# Reading an antibody interface with glycerate 3-kinase

The starting design is an antibody Fv modelled against a sequence from glycerate 3-kinase.

Target sequence: MLYFESDKLKTRVVDVEEKYFEHFQEDFPIFEVLSEMPTADEVEKLEKSVADCISNDKPYPKSDDYADKLY

Starting design: VH: EVQLQQSGGELAKPGASVKMSCKSSGYTFRLYSIHWAKQAAGAGLEWIGYIYIFAGYTAYNAAFKGKATLAADKSSSTAYMAAAALTSEDSAVYYCARYDGGDTTYWGQGTTLTVSS VL: DVLMTQAPLTLPVSLGDQASISCRSSQALRNLFGITFVEWYLQKPGQSPALLIYKVSNRASGVPDRFSGSGSGTDFTLKISRVEAEDLGVYYCFQTSHSPPTFGGGTKLEIK

In silico complex, binder last:
Amino acid sequence: MLYFESDKLKTRVVDVEEKYFEHFQEDFPIFEVLSEMPTADEVEKLEKSVADCISNDKPYPKSDDYADKLY
Amino acid sequence: EVQLQQSGGELAKPGASVKMSCKSSGYTFRLYSIHWAKQAAGAGLEWIGYIYIFAGYTAYNAAFKGKATLAADKSSSTAYMAAAALTSEDSAVYYCARYDGGDTTYWGQGTTLTVSS
Amino acid sequence: DVLMTQAPLTLPVSLGDQASISCRSSQALRNLFGITFVEWYLQKPGQSPALLIYKVSNRASGVPDRFSGSGSGTDFTLKISRVEAEDLGVYYCFQTSHSPPTFGGGTKLEIK
């Protein structure tokens, strides 16, 4: 499960996922990029990954077992 | 005031499916996760799974994989749990709860499911 | 899975007594980031569970200061300094430090 150290980090993650969903009509696989206690550096990487996906019109790849993981 | 209002009690036949709801109010729904728990009559609490609303991400207790399905509708601030292939062992009270690292946890009032024999 | 073992299963008390409820985990509950997520809930008869304590020792809003939580590693304790009638019910510990989240089996606090 996710634990955010600040509401600011949480809001950044929620907002960037919303941008991804608006573009692709599917959810970003957040646990391909974020640990369960996201750091500011991880959130920045997520934001870059989403921007790159949107710019290239290419969804972020998921691992084969993503839906079966328990985070 | 944060509130989770669960749907009314259900009576189902063996082999049927049900879908129960958990409507949230008093907070920004997409910022939180919704957890589900089962309590059979006279028994303790058993964790079913959760959904992160903002990411549509679901995770399940292995015991409930294939039994329970979690979903949410952001526009109505409502989380759902469906249960399939019902047996008498599925008879229980089902709770939803808003969870965020344990700081604040709010529970719904529960939905009673009775699966007839 | 992390097993959460509560003791006692039933705790008979007189009003005004101290009460102590134990929760022991099958493995240490410090997560990968050094945080311990242990919660205590009270379920009064006919009601939903209500949060008392989070992160081992923090009282939830509105919870009286007669409730205190403590512990580390595998051993966690909920204490009630002076039991009141409104404290009666079943107490559950709960952990989210390791997946999957797991409940303790419950401790029923009842009048002698």
């Amino acid at each position: 499960m996710l634990y955010f150290e600040s509401d600011k980090l949480k809001t950044r993650v929620v907002d960037v996922e919303e941008k991804y969903f608006e573009h692709f009509q599917e959810d970003f696989p957040i646990f391909e990029v974020l640990s369960e206690m996201p750091t500011a550096d991880e959130v920045e990487k997520l934001e870059k990954s989403v921007a790159d996906c949107i710019s290239n019109d290419k969804p972020y790849p998921k691992s084969d077992d993503y839906a079966d993981k328990l985070y | 005031e944060v509130q989770l209002q669960q749907s009314g009690g259900e009576l189902a036949k063996p082999g049927a499916s049900v879908k129960m709801s958990c409507k949230s109010s008093g907070y920004t729904f997409r910022l939180y996760s919704i957890h589900w728990a089962k309590q059979a009559a006279g028994a303790g609490l058993e964790w079913i799974g959760y959904i992160y609303i903002f990411a549509g991400y679901t995770a399940y207790n292995a015991a409930f994989k294939g039994k329970a399905t979690l979903a949410a509708d952001k526009s109505s601030s409502t989380a759902y749990m469906a249960a399939a292939a019902l047996t008498s062992e599925d008879s229980a009270v089902y709770y939803c709860a808003r969870y965020d690292g344990g700081d604040t946890t709010y529970w719904g009032q529960g939905t009673t499911l009775t699966v007839s024999s | 899975d992390v097993l959460m073992t509560q003791a006692p299963l039933t705790l008979p008390v007189s009003l005004g007594d101290q009460a102590s409820i134990s929760c022991r985990s099958s493995q240490a509950l410090r997560n990968l980031f050094g945080i311990t997520f242990v919660e205590w809930y009270l379920q009064k008869p006919g009601q939903s569970p209500a949060l008392l304590i989070y992160k081992v020792s923090n009282r939830a809003s509105g919870v009286p200061d007669r409730f205190s939580g403590s512990g580390s590693g595998t051993d966690f304790t909920l204490k009630i300094s002076r039991v009141e009638a409104e404290d009666l019910g079943v107490y559950y510990c709960f952990q989210t430090s390791h997946s999957p989240p797991t409940f303790g089996g419950g401790t029923k606090l009842e009048i002698k």

Binder residues carry H: or L: for the heavy or light chain, and target residues have no prefix. Numbering is sequential along each chain. All structures and effects on binding described here are computed, not measured.

CDR-H2 sits centrally, with H:Y50 and H:Y52 against the target's N-terminus, H:F54 on the helical surface around V13, V14 and I30, and H:Y57 between F31 and the C-terminal tail. Salt bridges join H:R30 to E18 and H:D100 to K10, while the light chain meets M1, Y3, M37 and L70.

This design is the first template. A variant's substitutions are carried forward only if it outranks the current template.

## 1. H:L31N/H:Y50F

H:L31 in CDR-H1 rests on V14 and hydrogen-bonds to K10 through its backbone. H:Y50 touches M1 and hydrogen-bonds to the Y71 backbone.

The variant ranks far lower, and the complex cannot be modelled reliably. Asparagine is a poor hydrophobic partner for V14, and phenylalanine lacks the hydrogen-bonding hydroxyl, so either could be responsible.

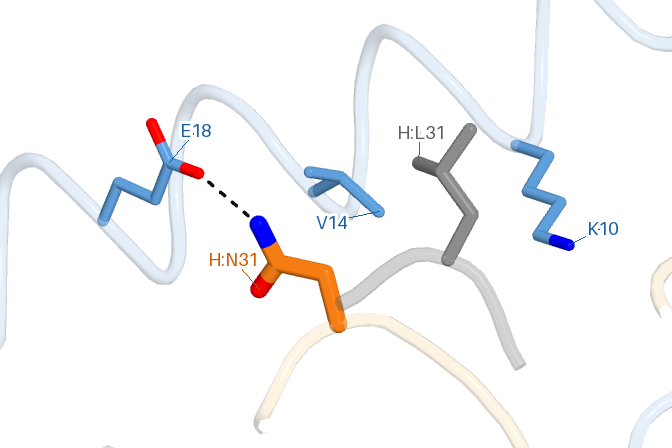
H:L31N near K10, V14 and E18, with the old side chain gray, the new one orange and target residues blue. Only one of the repeated predictions is pictured each time, with dashes for its possible hydrogen bonds; the text goes by what most predictions agree on, which may be fewer bonds.

## 2. L:I35A/L:F37R

Both original CDR-L1 residues lie against Y3.

The pair is predicted to weaken binding greatly, and no dependable pose emerges. Shortening one side chain and charging the other probably dismantles the nonpolar surface around the Y3 ring.

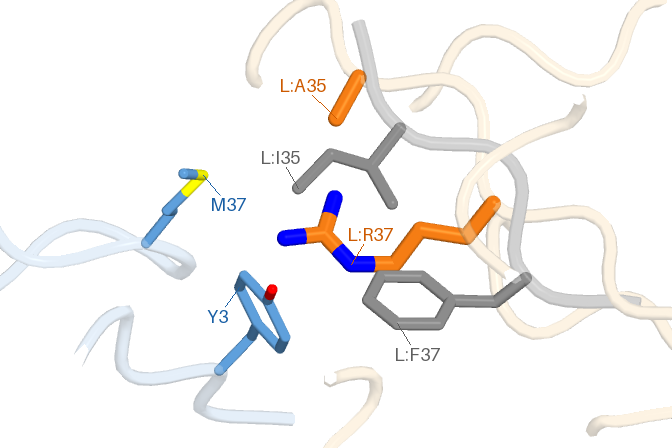
L:I35A/L:F37R with Y3 and M37.

## 3. H:Y50W/H:Y99F

H:Y50 and the CDR-H3 residue H:Y99 both contact M1, and H:Y50 also bonds to the Y71 backbone.

This variant ranks lower, with its placement uncertain. Both positions stay aromatic, which suggests that a ring alone is not enough: tryptophan's bulk or either missing hydroxyl may matter.

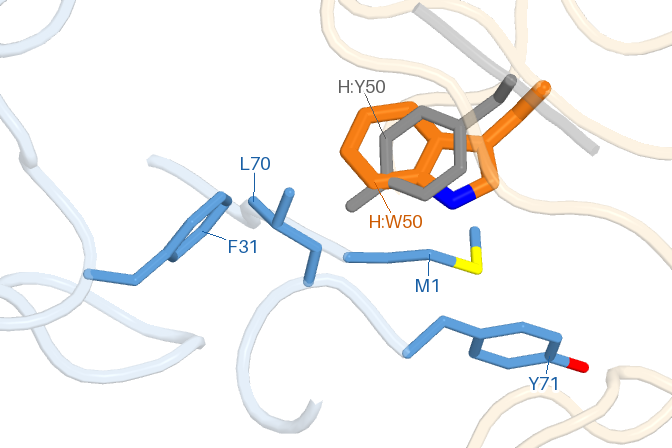
H:Y50W among M1, F31, L70 and Y71.

## 4. H:F54Y/H:T105S/L:H98L

H:F54 nestles against L2, V13, V14, E17 and I30. Neither H:T105 nor L:H98 touches the target consistently.

Predicted binding is much weaker, and the new contacts are unresolved. An added hydroxyl may be costly to bury in the largely nonpolar site at H:54, although the other substitutions could act indirectly through loop shape.

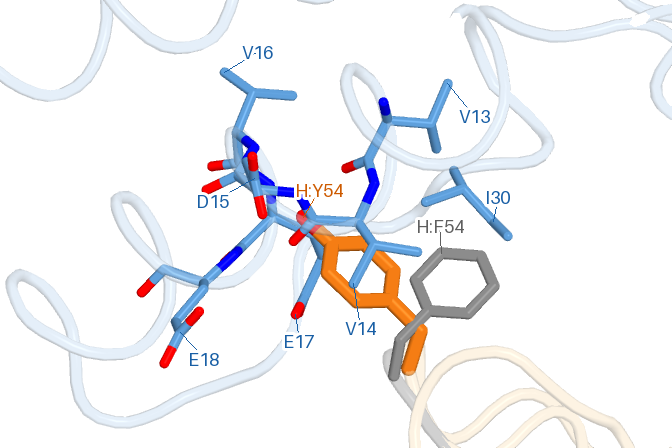
H:F54Y overlaid on the template's pose, near V13, V14, E17 and I30.

## 5. H:F54Y/H:Y57D

H:F54 covers the helical patch, while H:Y57 contacts F31, Y66 and Y71 and hydrogen-bonds to the K69 backbone.

The variant falls far below the template and has no trustworthy pose. Aspartate probably cannot replace a ring among aromatic neighbours, and its charge may suit this acidic target poorly. H:F54Y may contribute too.

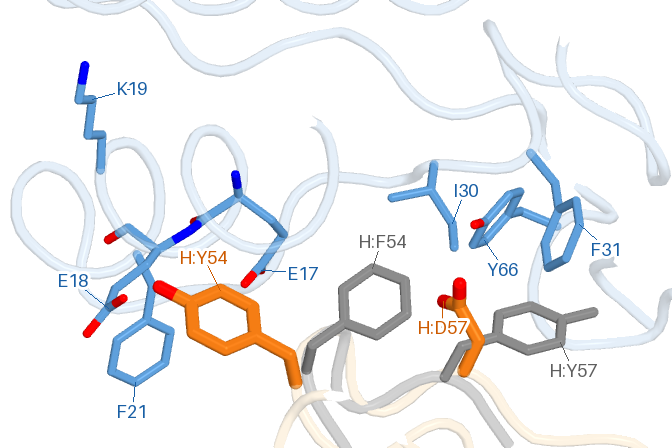
H:F54Y/H:Y57D superimposed on the template's pose, with E17, I30, F31 and Y66.

## 6. H:A55G/H:Y57E

The methyl group of H:A55 touches I30, and H:Y57 lies among F31, Y66 and Y71.

A large loss of binding is predicted, with no clear binding geometry. Glutamate likely shares aspartate's drawbacks despite its longer reach, while glycine removes the methyl and may loosen CDR-H2.

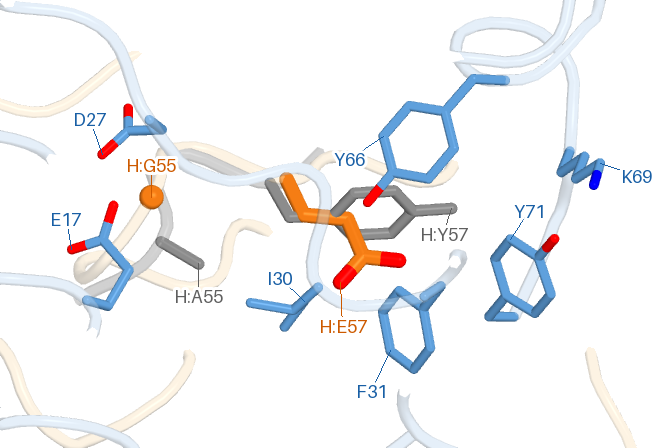
H:A55G/H:Y57E laid over the template's pose, beside I30, F31, Y66 and Y71.

## 7. H:Y32F/H:Y57I

H:Y32 only grazes K10, whereas H:Y57 has its aromatic neighbours and its bond to K69.

The variant ranks lower. H:F32 still grazes K10, and H:I57 contacts I30, F31 and L70, giving up Y66, Y71 and the K69 bond. H:W47 and H:A59 also lose L70, and H:Y50 loses its bond to Y71. Isoleucine seems to preserve some hydrophobic packing but hold the target's tail less well.

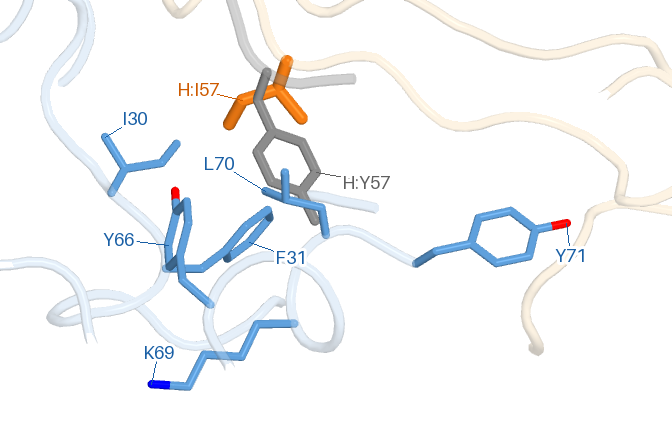
H:Y57I with I30, F31, Y66, K69, L70 and Y71.

## 8. H:G56Y/L:F33Y

H:G56 makes only marginal contact with D27, and L:F33 leans on M37.

The pair is predicted to strengthen binding and is carried into a new template. H:Y56 now packs against D27, while L:Y33 keeps M37. H:Y57 gains a hydrogen bond to the Y71 backbone, although H:A59 loses L70 and H:K65 loses its bond to D68. The added surface at H:56 is a plausible benefit, but neither substitution is tested alone.

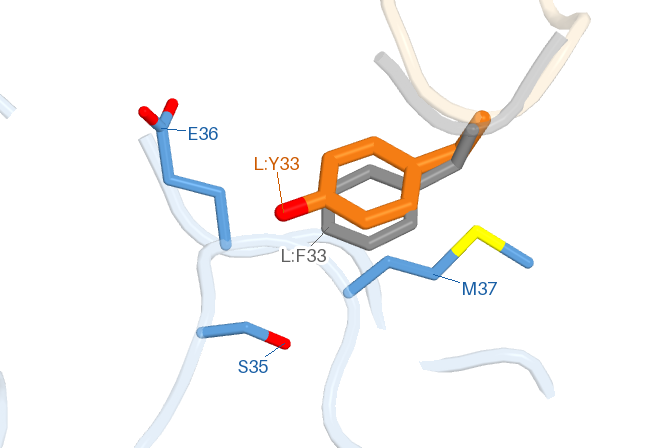
L:F33Y beside S35, E36 and M37.

## 9. H:L31Y/H:F54L/H:A55V

In this template, H:L31 touches V14 and bonds to K10 through its backbone. H:F54 covers V13, V14, E17 and I30, and H:A55 meets E17 and I30.

The variant ranks far higher and becomes the template. H:Y31 lies against K10 and V14, without the backbone bond. H:L54 keeps V13, V14 and E17, while H:V55 spans E17, D27 and I30. Elsewhere, H:W47 gains Y71, H:Y52 gains F4, and H:Y50 switches its hydrogen bond from Y71 to E36. H:R30 loses V14 and a salt bridge to D15.

A smaller residue at H:54 beside a larger one at H:55 may fit the helical surface better, though the gain belongs to all three substitutions together.

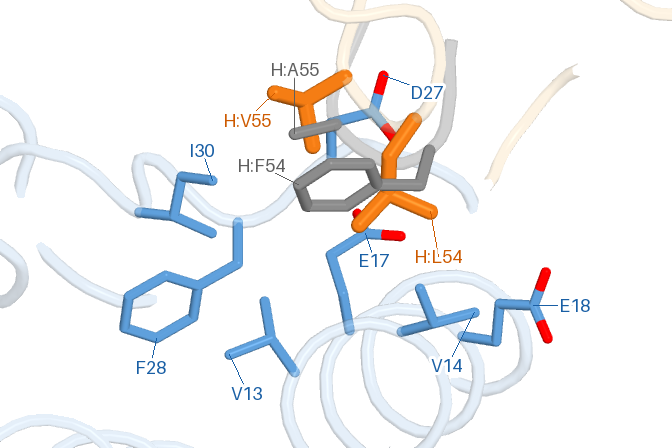
H:F54L/H:A55V with V13, V14, E17, D27 and I30.

## 10. H:Y50V/H:Y52L

H:Y50 now touches L2 and hydrogen-bonds to E36, while H:Y52 sits among L2, F4, I30 and F31.

Binding is expected to weaken sharply, and the antibody has no reliable placement. The smaller aliphatic side chains probably leave gaps at the centre of the interface, and valine cannot supply the bond to E36.

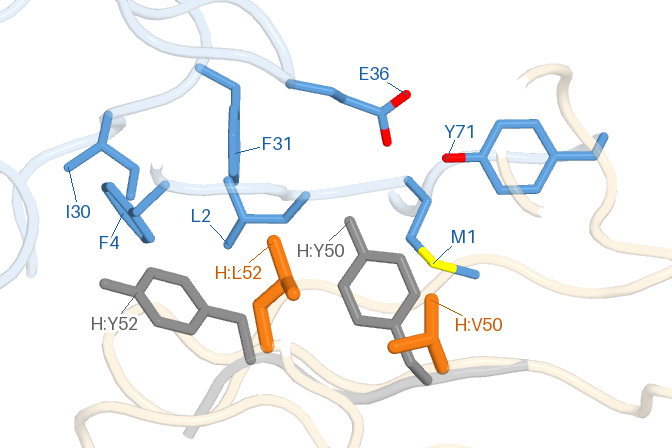
H:Y50V/H:Y52L overlaid on the template's pose, near L2, F4, F31 and E36.

## 11. H:S33D/H:Y52L/H:G101Y

H:S33 and H:G101 just brush L2 and Y3, respectively. H:Y52 contacts L2, F4, I30 and F31.

This combination ranks lower. H:D33 skims M1 and L2, H:L52 keeps only L2 and F31, and H:Y101 lies against M1, L2 and Y3. H:Y50 trades its E36 bond for one to the M1 backbone, H:Y57 gains Y66, H:K74 pairs with D27, and H:L54 loses V13. The new contacts apparently fail to offset thinner central packing or the cost of a charge beside nonpolar residues.

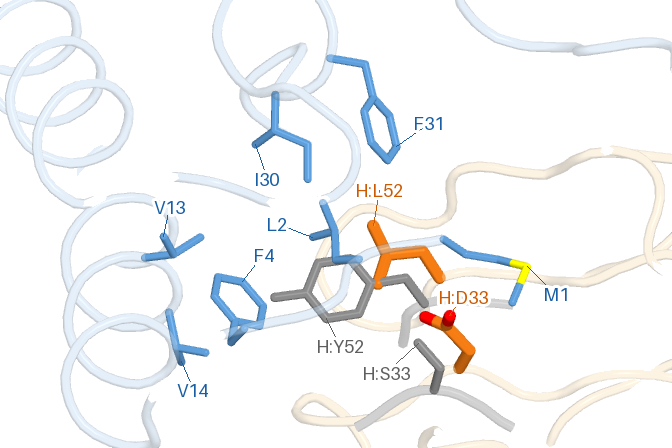
H:S33D/H:Y52L among M1, L2, F4, I30 and F31.

## 12. H:V55A/H:Y56P/H:T58E

H:V55 contacts E17, D27 and I30, while H:Y56 only grazes D27 in this template. H:T58 hydrogen-bonds to D68 and pairs backbone to backbone with K69.

The substitutions are predicted to weaken binding substantially. H:A55 retains only I30, H:P56 stays marginal, and H:E58 makes no lasting contact. H:Y57 gains L70, but H:Y50 loses E36, H:Y52 loses F4 and H:L54 loses V13. Glutamate may be repelled by D68, and proline may distort a loop already packed more thinly by alanine.

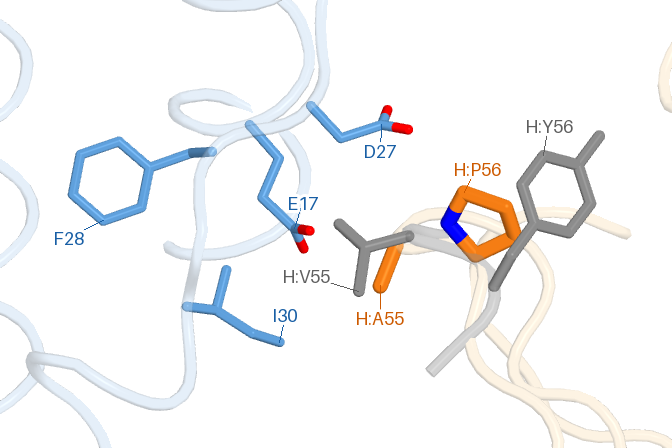
H:V55A/H:Y56P near E17, D27, F28 and I30.

## 13. H:S33K/H:Y52F/H:Y56L

H:S33 and H:Y56 lightly touch L2 and D27, respectively, and H:Y52 occupies the hydrophobic patch around F4 and F31.

The variant ranks much lower. Without a credible pose, contacts cannot explain why. Lysine may crowd the target's N-terminus, or the loss of either tyrosine may matter.

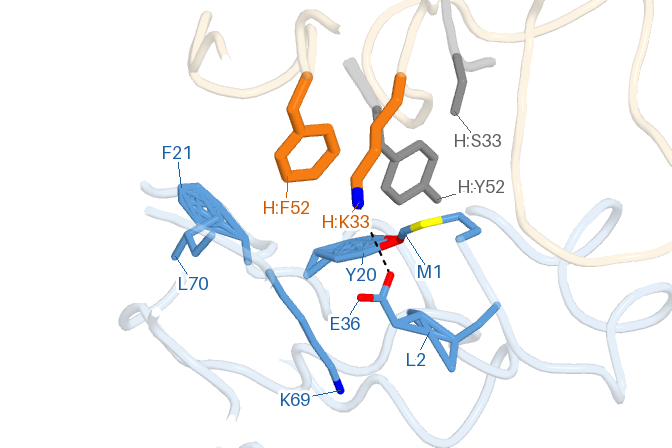
H:S33K/H:Y52F with M1, L2, Y20, F21 and E36.

## 14. H:Y32P/H:Y56L/L:F37H

H:Y32 has a glancing contact with K10, as H:Y56 does with D27. L:F37 rests against Y3.

Computed binding weakens markedly. Neither H:P32 nor H:L56 holds a steady contact, and the salt bridge from H:D100 to K10 disappears. Yet L:H37 keeps Y3 and adds a hydrogen bond to it, H:K74 pairs with D27, and L:N31 reaches M37. Proline may reshape CDR-H1 near K10, which, along with losing the H:56 ring, could outweigh these gains.

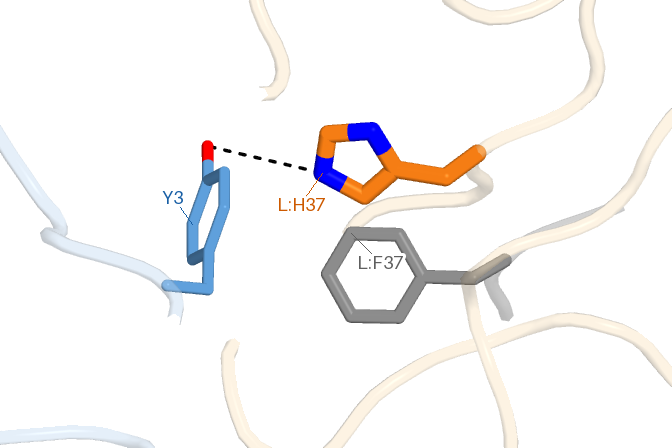
L:F37H beside Y3.

## 15. H:L54Y/H:V55A/H:Y57F

H:L54 covers V13, V14 and E17, H:V55 meets E17, D27 and I30, and H:Y57 touches F31 and K69.

The variant ranks far lower, and its pose shifts. H:Y54 leaves V13 and V14, contacting E17, D27 and I30 and bonding to the F28 backbone. H:A55 moves to F31, and H:F57 to L70 and Y71. H:R30 swaps its E18 salt bridge for one with D27, while H:Y31 gains E17 and trades packing on K10 for a backbone bond. Tyrosine may fit poorly against V13 and V14, consistent with variants 4 and 5, though it is never introduced alone.

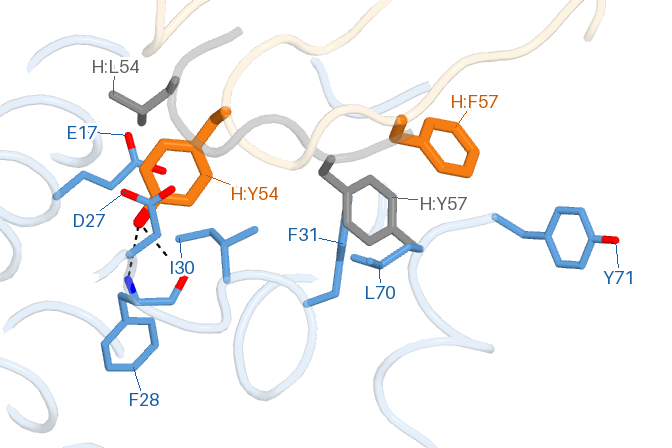
H:L54Y/H:Y57F with E17, D27, F28, I30, L70 and Y71.

## The final design

Variant 9 is the best overall and ranks far above the start. It carries H:L31Y/H:F54L/H:A55V/H:G56Y/L:F33Y.

Final sequence: VH: EVQLQQSGGELAKPGASVKMSCKSSGYTFRYYSIHWAKQAAGAGLEWIGYIYILVYYTAYNAAFKGKATLAADKSSSTAYMAAAALTSEDSAVYYCARYDGGDTTYWGQGTTLTVSS VL: DVLMTQAPLTLPVSLGDQASISCRSSQALRNLYGITFVEWYLQKPGQSPALLIYKVSNRASGVPDRFSGSGSGTDFTLKISRVEAEDLGVYYCFQTSHSPPTFGGGTKLEIK

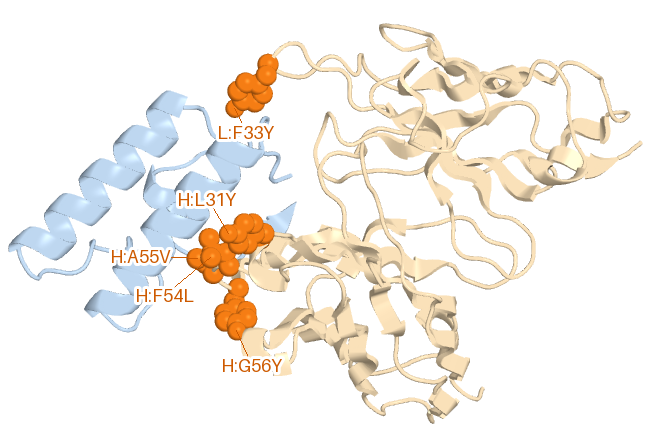
The final complex, with the target pale blue, the binder pale orange and side chains that differ from the start as orange spheres.

## What this target wants from a binder

Because every variant combines substitutions, preferences at single positions are inferences. The predictions favor an interface carried by CDR-H2, with tyrosine at H:50 to reach L2 and E36, and at H:52 to cover L2, F4, I30 and F31. Medium-sized aliphatic residues, H:L54 and H:V55, suit the helical surface, accompanied by tyrosines at H:31 and H:56. H:Y57 and H:T58 engage the target's tail, where H:T58, H:Y60 and H:A62 form backbone hydrogen bonds.

Around this centre, the favored model keeps salt bridges from H:R30 to E18 and H:D100 to K10. It also places rings against M1 (H:W47 and H:Y99), Y3 (L:F37) and M37 (L:Y33).

The predictions disfavor combinations that shrink H:50 or H:52, put tyrosine at H:54, or strip the nonpolar cover from Y3. They also argue against acidic residues at H:57 or H:58, charge at H:33, and proline at H:32 or H:56. Overall, they favor keeping the central packing intact over trading it for new contacts elsewhere.